# Editing a minibinder against an RWD domain-containing protein

The target is an RWD domain-containing protein from Spirochaetales.

Target sequence: MKVVELQNIMREEGHIFYLRKYTCDAVLELPTSECTVKISFSIETSPFGQKKIEVIFPQQINYPLLPVKKALIEFILKEEEEGRLPC

Starting binder: SEEIQELVEDFEKVLESDDPEALKDFFAAVVEEFGGNAEDFEELQRLMTRVARRGPRKAKRFVKAFETLVEEYANSEAGPAFRALLRVFLAIIR

Modelled complex:
Amino acid sequence: MKVVELQNIMREEGHIFYLRKYTCDAVLELPTSECTVKISFSIETSPFGQKKIEVIFPQQINYPLLPVKKALIEFILKEEEEGRLPC
Amino acid sequence: SEEIQELVEDFEKVLESDDPEALKDFFAAVVEEFGGNAEDFEELQRLMTRVARRGPRKAKRFVKAFETLVEEYANSEAGPAFRALLRVFLAIIR
């Protein structure tokens, strides 16, 4: 299973500068098919600059969530570090 | 135990699928997340055993894929955890 891309990334309004919340469509490449799932995620930056990413799946998907969540966290962190998420 | 319930649901998805890659992805993620905590890992193993006993034919279909996974990680720090999970599947199909 592989995360291909995030589409339609929208930042949710917020007043907390160390916490950013987003919604998007995650495009996943599963072994037998490609699927697109709606997700929400947050990026919290600690005082030491460490990023904590949480991912929420509002709808069920037909694949184990734990590996998908871990893959999405890694992908989101890379997008954040490379400046590709909306500010 | 909301986290554990989610993992049990994931395991049910794996057993319902005919997808050895889903099994590999799931167990690799479980070992990475919980393999260093013996208490949580043992609880998860007990719950997975109960779930798998409800569908032993489905569990039997994945034994070869799981043996391959155990061999792949045999020399890693996670090797004992994967061997413990393999014993869960073998106990069910016997």

Every structure and binding outcome below is a computed prediction, and none has been measured.

## 1. Mutant D25N, E32D, E33Q

On binder helix 2, D25 hydrogen-bonds to the target's Y63 and M1 backbone, while E32 rests against target K70 and E33 forms a salt bridge with it. Compared with the starting design, the predicted outcome is a large loss. No reliable binding pose emerges. The amides keep their predecessors' shapes but drop the charge, suggesting that charge matters here.

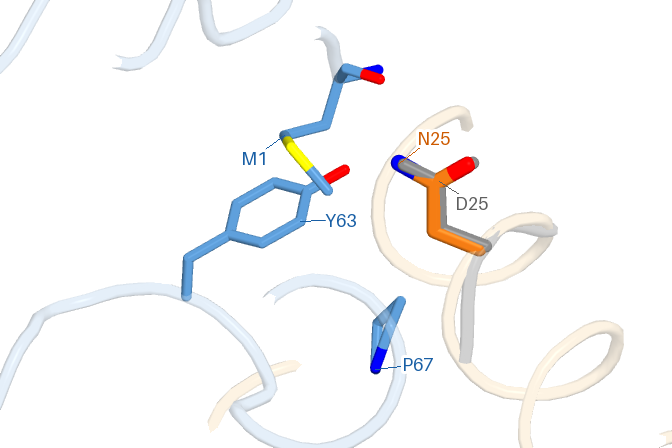
D25N overlaid on the earlier pose, with the old side chain gray, the new one orange, and target M1, Y63 and P67 blue. Only one of the repeated predictions is pictured each time, with dashes for its possible hydrogen bonds; the text goes by what most predictions agree on, which may be fewer bonds.

## 2. Mutant D10F, E21M, E33Q

In the starting design, D10 on helix 1 hydrogen-bonds to the backbone of target L65 and L66. Binder E21 contacts target P31, and E33 pairs with target K70. Predicted affinity turns out far lower. The binder shifts, putting F10 against target N62, Y63 and P64, and Q33 against target P67. Phenylalanine cannot make aspartate's hydrogen bonds, and the lost salt bridge probably adds to the cost.

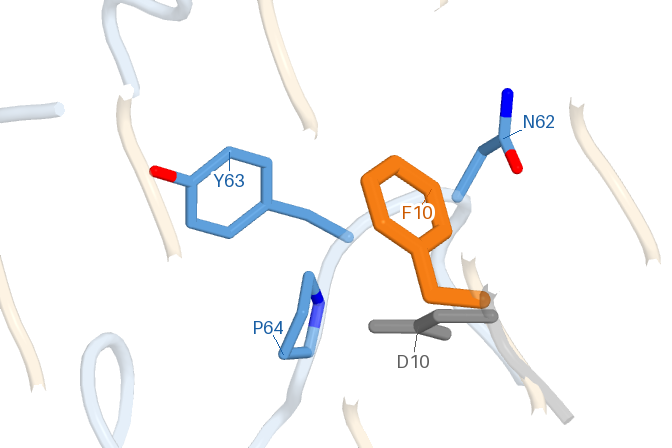
D10F near target N62, Y63 and P64, with the old binder overlaid on the new pose.

## 3. Mutant V14I, D19L, E21A, E33A

Binder V14, E21 and E33 meet target P64, P31 and K70 respectively, and the binder's loop residue D19 grazes target P31 and Y63. These edits make the modelled interaction much weaker. The binder finds no dependable placement, perhaps partly because alanine cannot form a salt bridge.

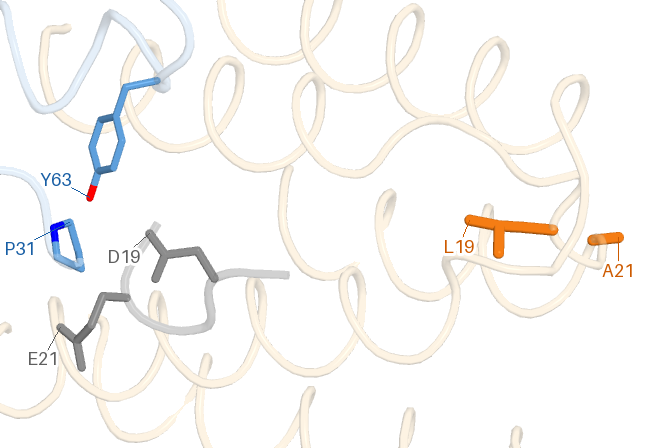
E21A and D19L overlaid on the earlier pose, beside target P31 and Y63.

## 4. Mutant E9L, D25S, E32Q

Binder E9 only brushes target Q60, D25 bonds to target M1 and Y63, and E32 leans on target K70. With these edits, binding is expected to be far poorer. The pose becomes uncertain. Serine's shorter reach and the removal of three negative charges are both plausible causes.

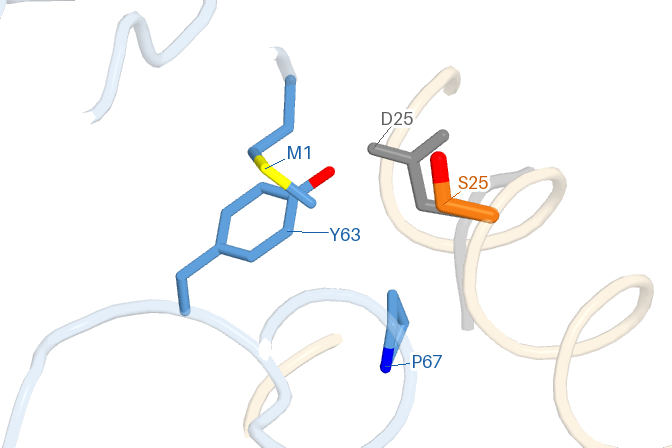
D25S with target M1, Y63 and P67.

## 5. Mutant L7F, D19T, F26Y, E33D

Binder L7 and D19 make only glancing contact, whereas F26 sits against target P64 and E33 pairs with target K70. This mutant is predicted to lose affinity. Binder D33 keeps the salt bridge and E21 gains a hydrogen bond to the target's M1 backbone, but F7 and T19 disengage and Y26 only skims target P64 and P67. Tyrosine's hydroxyl may suit these nonpolar prolines poorly.

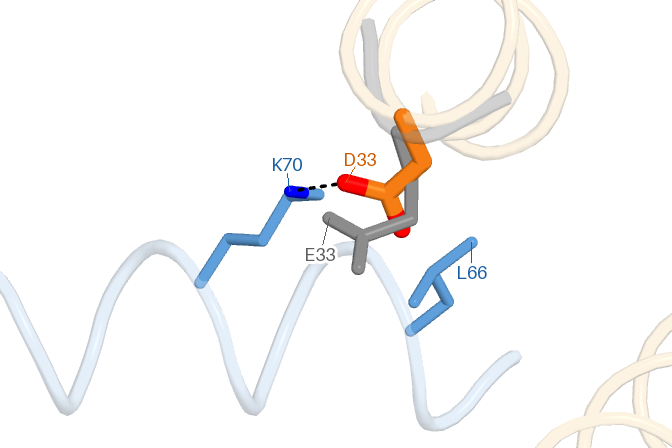
E33D with target L66 and K70.

## 6. Mutant E21I, A22Q, F26V, E33D

Along binder helix 2, E21 touches target P31, A22 and F26 flank target P64, and E33 reaches target K70. After these edits, computed affinity is much lower. No trustworthy complex forms. Valine is much smaller than phenylalanine and glutamine is polar, so the nonpolar seat for target P64 may be spoiled.

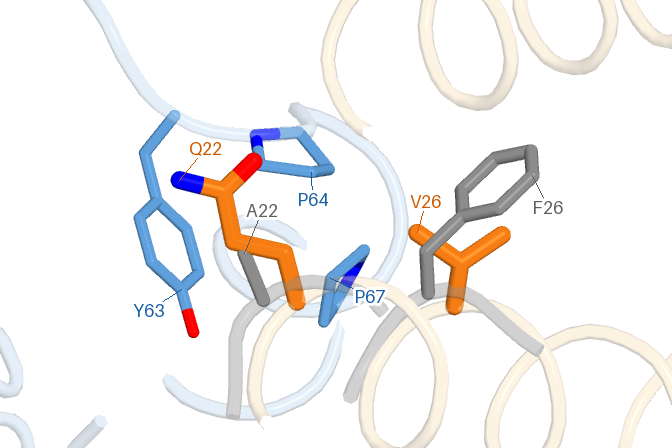
A22Q and F26V with target Y63, P64 and P67.

## 7. Mutant E6R, F26M, A29R

Binder E6 lightly touches target K69, F26 meets target P64, and A29 nestles against target L66 and P67. The predicted result is a heavy loss. The binder's position is unresolved. Arginine could crowd the space that alanine fills, and both new positive charges would sit near the target's lysines.

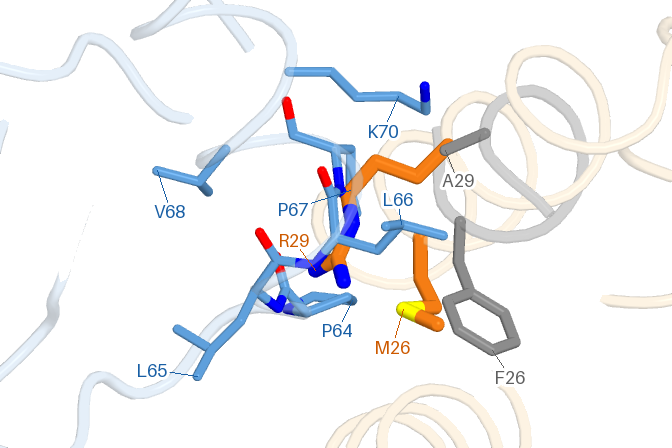
A29R and F26M overlaid on the earlier pose, with target P64 through V68 and K70.

## 8. Mutant K13Q, A22R, V30M, E33L

On binder helix 1, K13 hydrogen-bonds to the backbone of target I61 and Y63. Binder A22 contacts target Y63 and P64, V30 grazes target L66, and E33 pairs with target K70. Modelled affinity comes out far lower. With no settled pose, the cause is unclear, though leucine certainly cannot make the salt bridge.

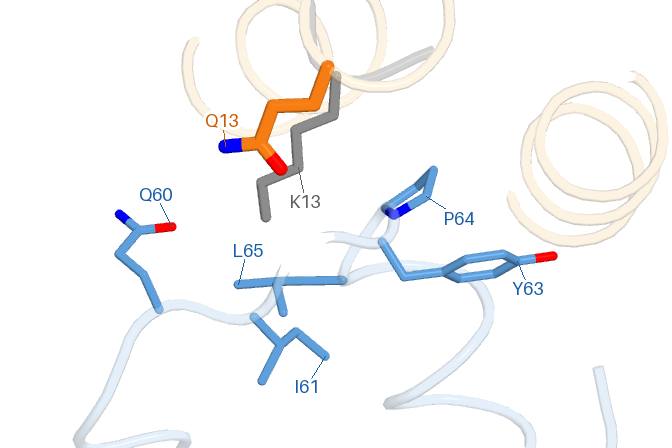
K13Q overlaid on the earlier pose, near target Q60, I61, Y63, P64 and L65.

## 9. Mutant D10S, A22T, V30M, E33V

Binder D10 holds the backbone of target L65 and L66, at the start of a helix. Binder A22, V30 and E33 lie by target P64, L66 and K70 respectively. The edits make the predicted interaction much weaker. No convincing pose remains. Aspartate suits the exposed backbone NH groups where a helix begins, and neutral serine may be a poor substitute.

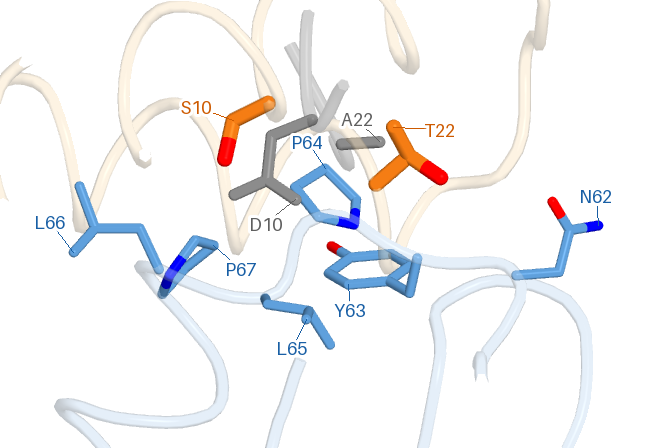
D10S and A22T overlaid on the earlier pose, with target N62 through P67.

## 10. Mutant E9K, A22L, E32H

Binder E9 skims target Q60, A22 rests on target Y63 and P64, and E32 contacts target K70. Binding is expected to be far poorer than for the starting design, still the best design so far. The complex cannot be placed reliably. Branched leucine may fit badly, or the shift toward positive charge may be responsible.

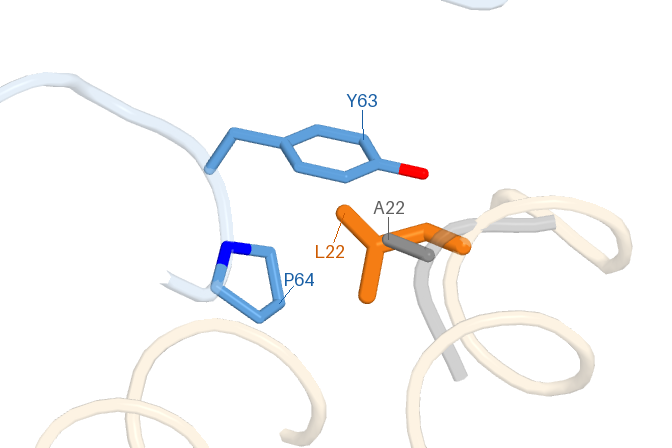
A22L with target Y63 and P64.

## 11. Mutant A22M, F34Y, L90R

Binder A22 contacts target Y63 and P64, while F34 on helix 2 and L90 on helix 5 make no lasting contact. This mutant is predicted to gain affinity, and all three edits are carried forward.

Binder M22 keeps alanine's partners, Y34 brushes target L66, and E32 gains a salt bridge to target K70, although V14 leaves target P64. Flexible, unbranched methionine may mould itself to the tyrosine and proline rings better than leucine or the polar replacements. No mutant isolates it, however, so the credit belongs to the set.

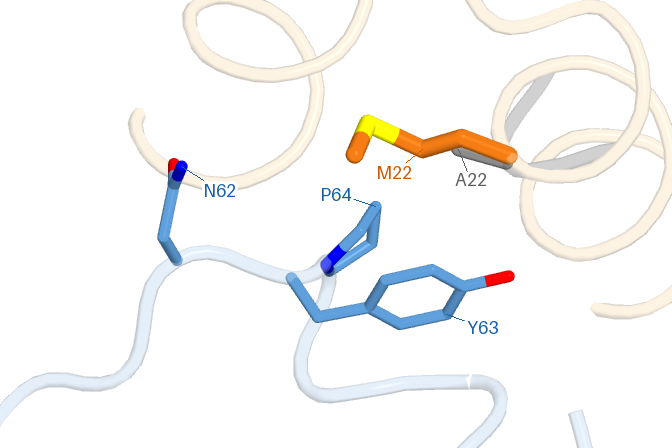
A22M with target N62, Y63 and P64.

## 12. Mutant E2Q, Q5R, K13M, E77P

Of these binder residues, only K13 consistently engages the target, bonding to the backbone of its I61 and Y63. Binder E2 and Q5 lie on helix 1, and E77 in a loop. After the edits, predicted affinity is higher, and this becomes the best design so far, with all four carried forward.

Binder M13 gives up the hydrogen bonds and lies along target N62, Y63 and P64. Broader packing may compensate, but the other edits could also contribute in ways the contacts do not reveal.

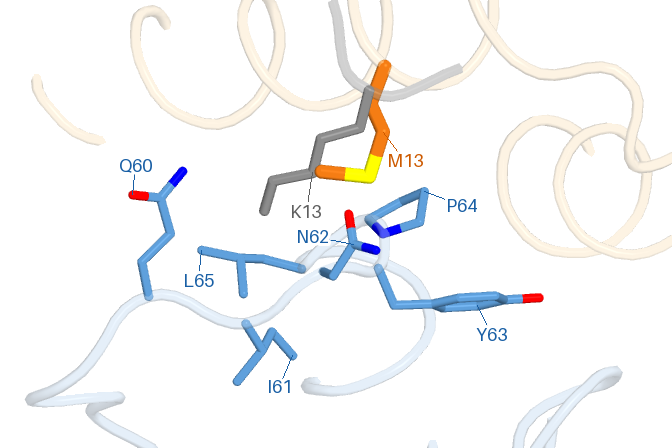
K13M with target Q60 through L65.

## 13. Mutant D10I, M13Q, D25F, E32K

Binder D10 and D25 hydrogen-bond to the target, M13 covers the target loop around Y63, and E32 pairs with target K70. Against the best design so far, the computed outcome is a large loss. No dependable pose appears. Nonpolar replacements cannot supply the aspartates' bonds, and binder K32 may repel target K70.

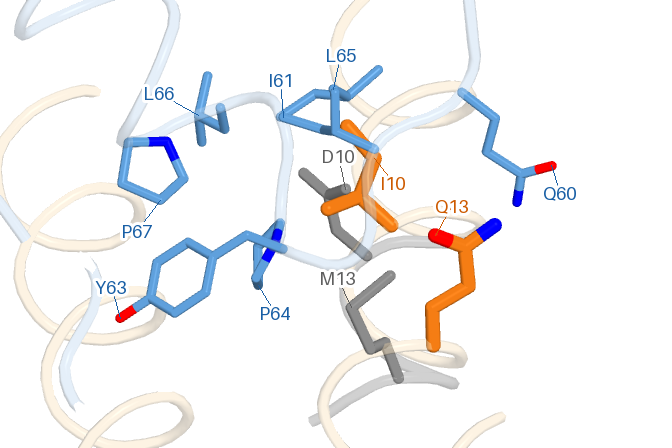
D10I and M13Q overlaid on the earlier pose, with target Q60, I61 and Y63 through P67.

## 14. Mutant D10G, M13G, D25G

Together, binder D10, M13 and D25 contact the whole target stretch from N62 to P67. Predicted affinity turns out much lower. The binder has no clear placement. Glycine removes the side chains and also tends to destabilize helices, so both contact and fold may suffer.

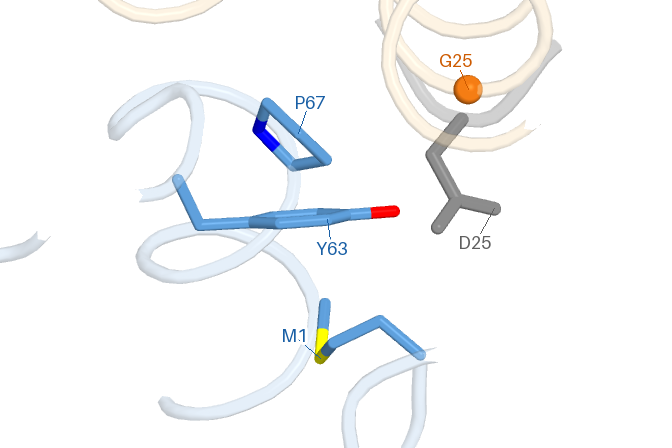
D25G overlaid on the earlier pose, beside target M1, Y63 and P67.

## 15. Mutant E6D, D25S, E33D

In the best design so far, E6 rests on target L65 and forms a salt bridge with target K69. Binder D25 bonds to target M1 and Y63, and E33 pairs with target K70. The edits make the modelled interaction weaker.

Both salt bridges survive, but binder D6 loses target L65, and S25 keeps the bond to target Y63 while losing M1. Binder E21 moves from target P31 to Y63. Shorter side chains seem to cost useful contact even when the charge pairs persist.

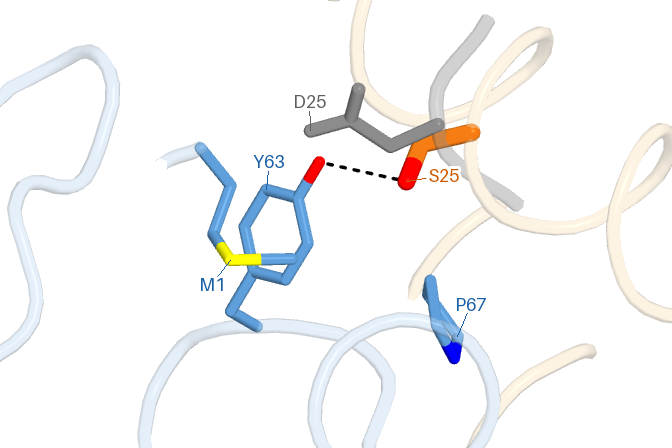
D25S beside target M1, Y63 and P67.

## 16. Mutant D10Q, D25V, E33Q

Binder D10 and D25 bond to the target backbone, and E33 pairs with target K70. With all three neutralized, binding is expected to be far poorer. The pose is again uncertain. Glutamine can hydrogen-bond, but its extra length and missing charge probably make it a poor stand-in for binder D10.

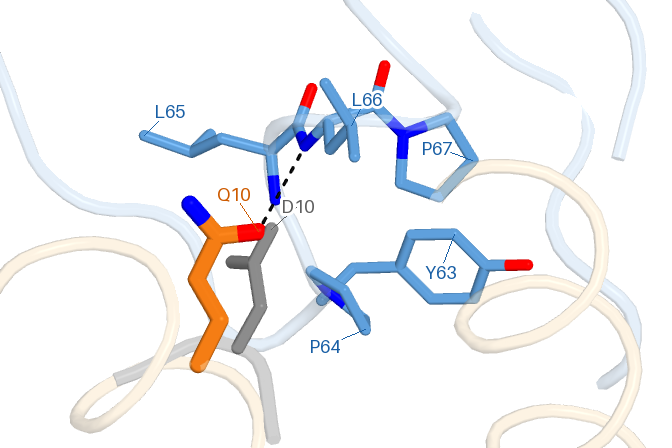
D10Q with target Y63 through P67.

## 17. Mutant M13R, E43R, G55H

Binder M13 lies along target N62, Y63 and P64, while E43 on helix 3 and G55 in a loop have no regular target partner. This mutant is predicted to keep about the same affinity, and its edits are not carried forward. Binder R13 restores the backbone bonds to target I61 and Y63 while resting against N62 and Y63. Hydrogen bonding and nonpolar packing appear to be comparable options here.

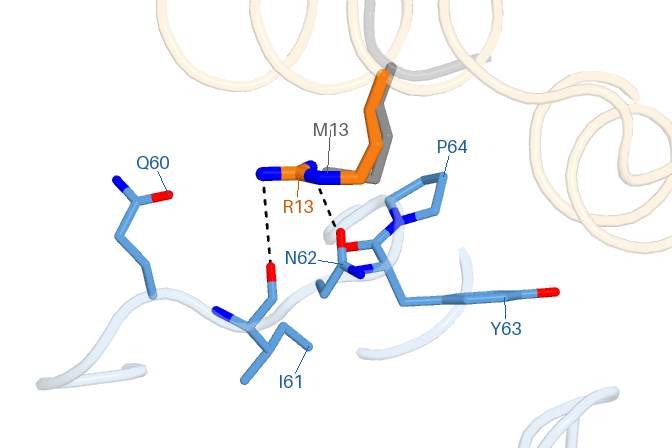
M13R with target Q60 through P64.

## 18. Mutant E6L, M13F, E21D, A29F

Binder E6 pairs with target K69, M13 covers the target loop, E21 touches target P31, and A29 fits against target L66 and P67. After these edits, computed affinity is far lower.

Binder F13 keeps methionine's partners, L6 meets target L66, and F29 extends to target K70. That lysine now pairs with binder E3 instead of E32, and binder D25 loses target P67. Bulk at position 29 may disturb the fit, and the new contacts apparently cannot offset the losses, including the salt bridge to target K69.

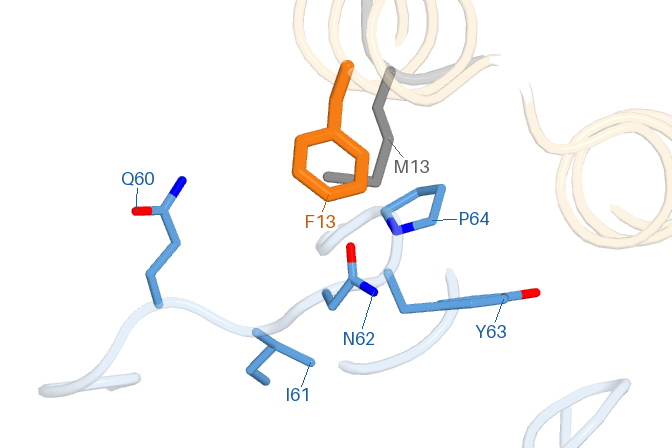
M13F with target Q60 through P64.

## What this target wants from a binder

The best design overall is mutant 12, predicted to bind far better than the start. It carries E2Q, Q5R, K13M, A22M, F34Y, E77P and L90R.

Final binder: SQEIRELVEDFEMVLESDDPEMLKDFFAAVVEEYGGNAEDFEELQRLMTRVARRGPRKAKRFVKAFETLVEEYANSPAGPAFRALLRVFRAIIR

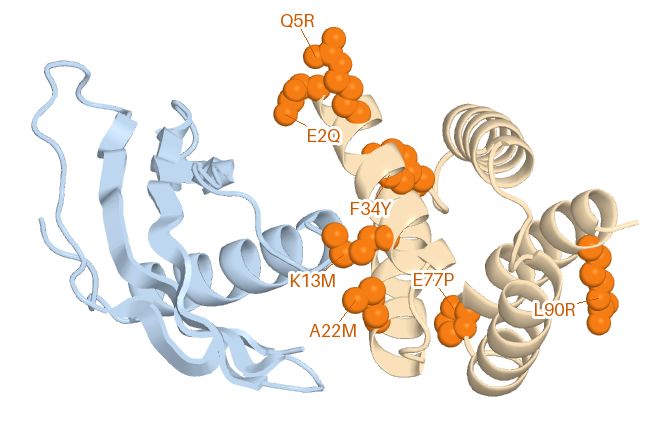
The final complex, with the target pale blue, the binder pale orange, and side chains that differ from the start as orange spheres.

Because every mutant combines edits, the preferences of single positions are inferences. The predictions favor aspartate at binder position 10, facing the backbone of target L65 and L66, and at 25, facing target M1 and Y63. They also favor glutamates at binder positions 6, 32 and 33, opposite target K69 and K70.

Around target Y63 and P64, the favored binder has methionine at 22, phenylalanine at 26, and a long, flexible side chain at 13, either methionine or arginine. Binder position 29 stays small, leaving room for target L66 and P67.

The predictions argue against neutralizing, reversing or shortening the interface acids, adding bulk at 29, or replacing the binder's F26. They favor adjusting the packing around the target loop while leaving the acidic anchors in place.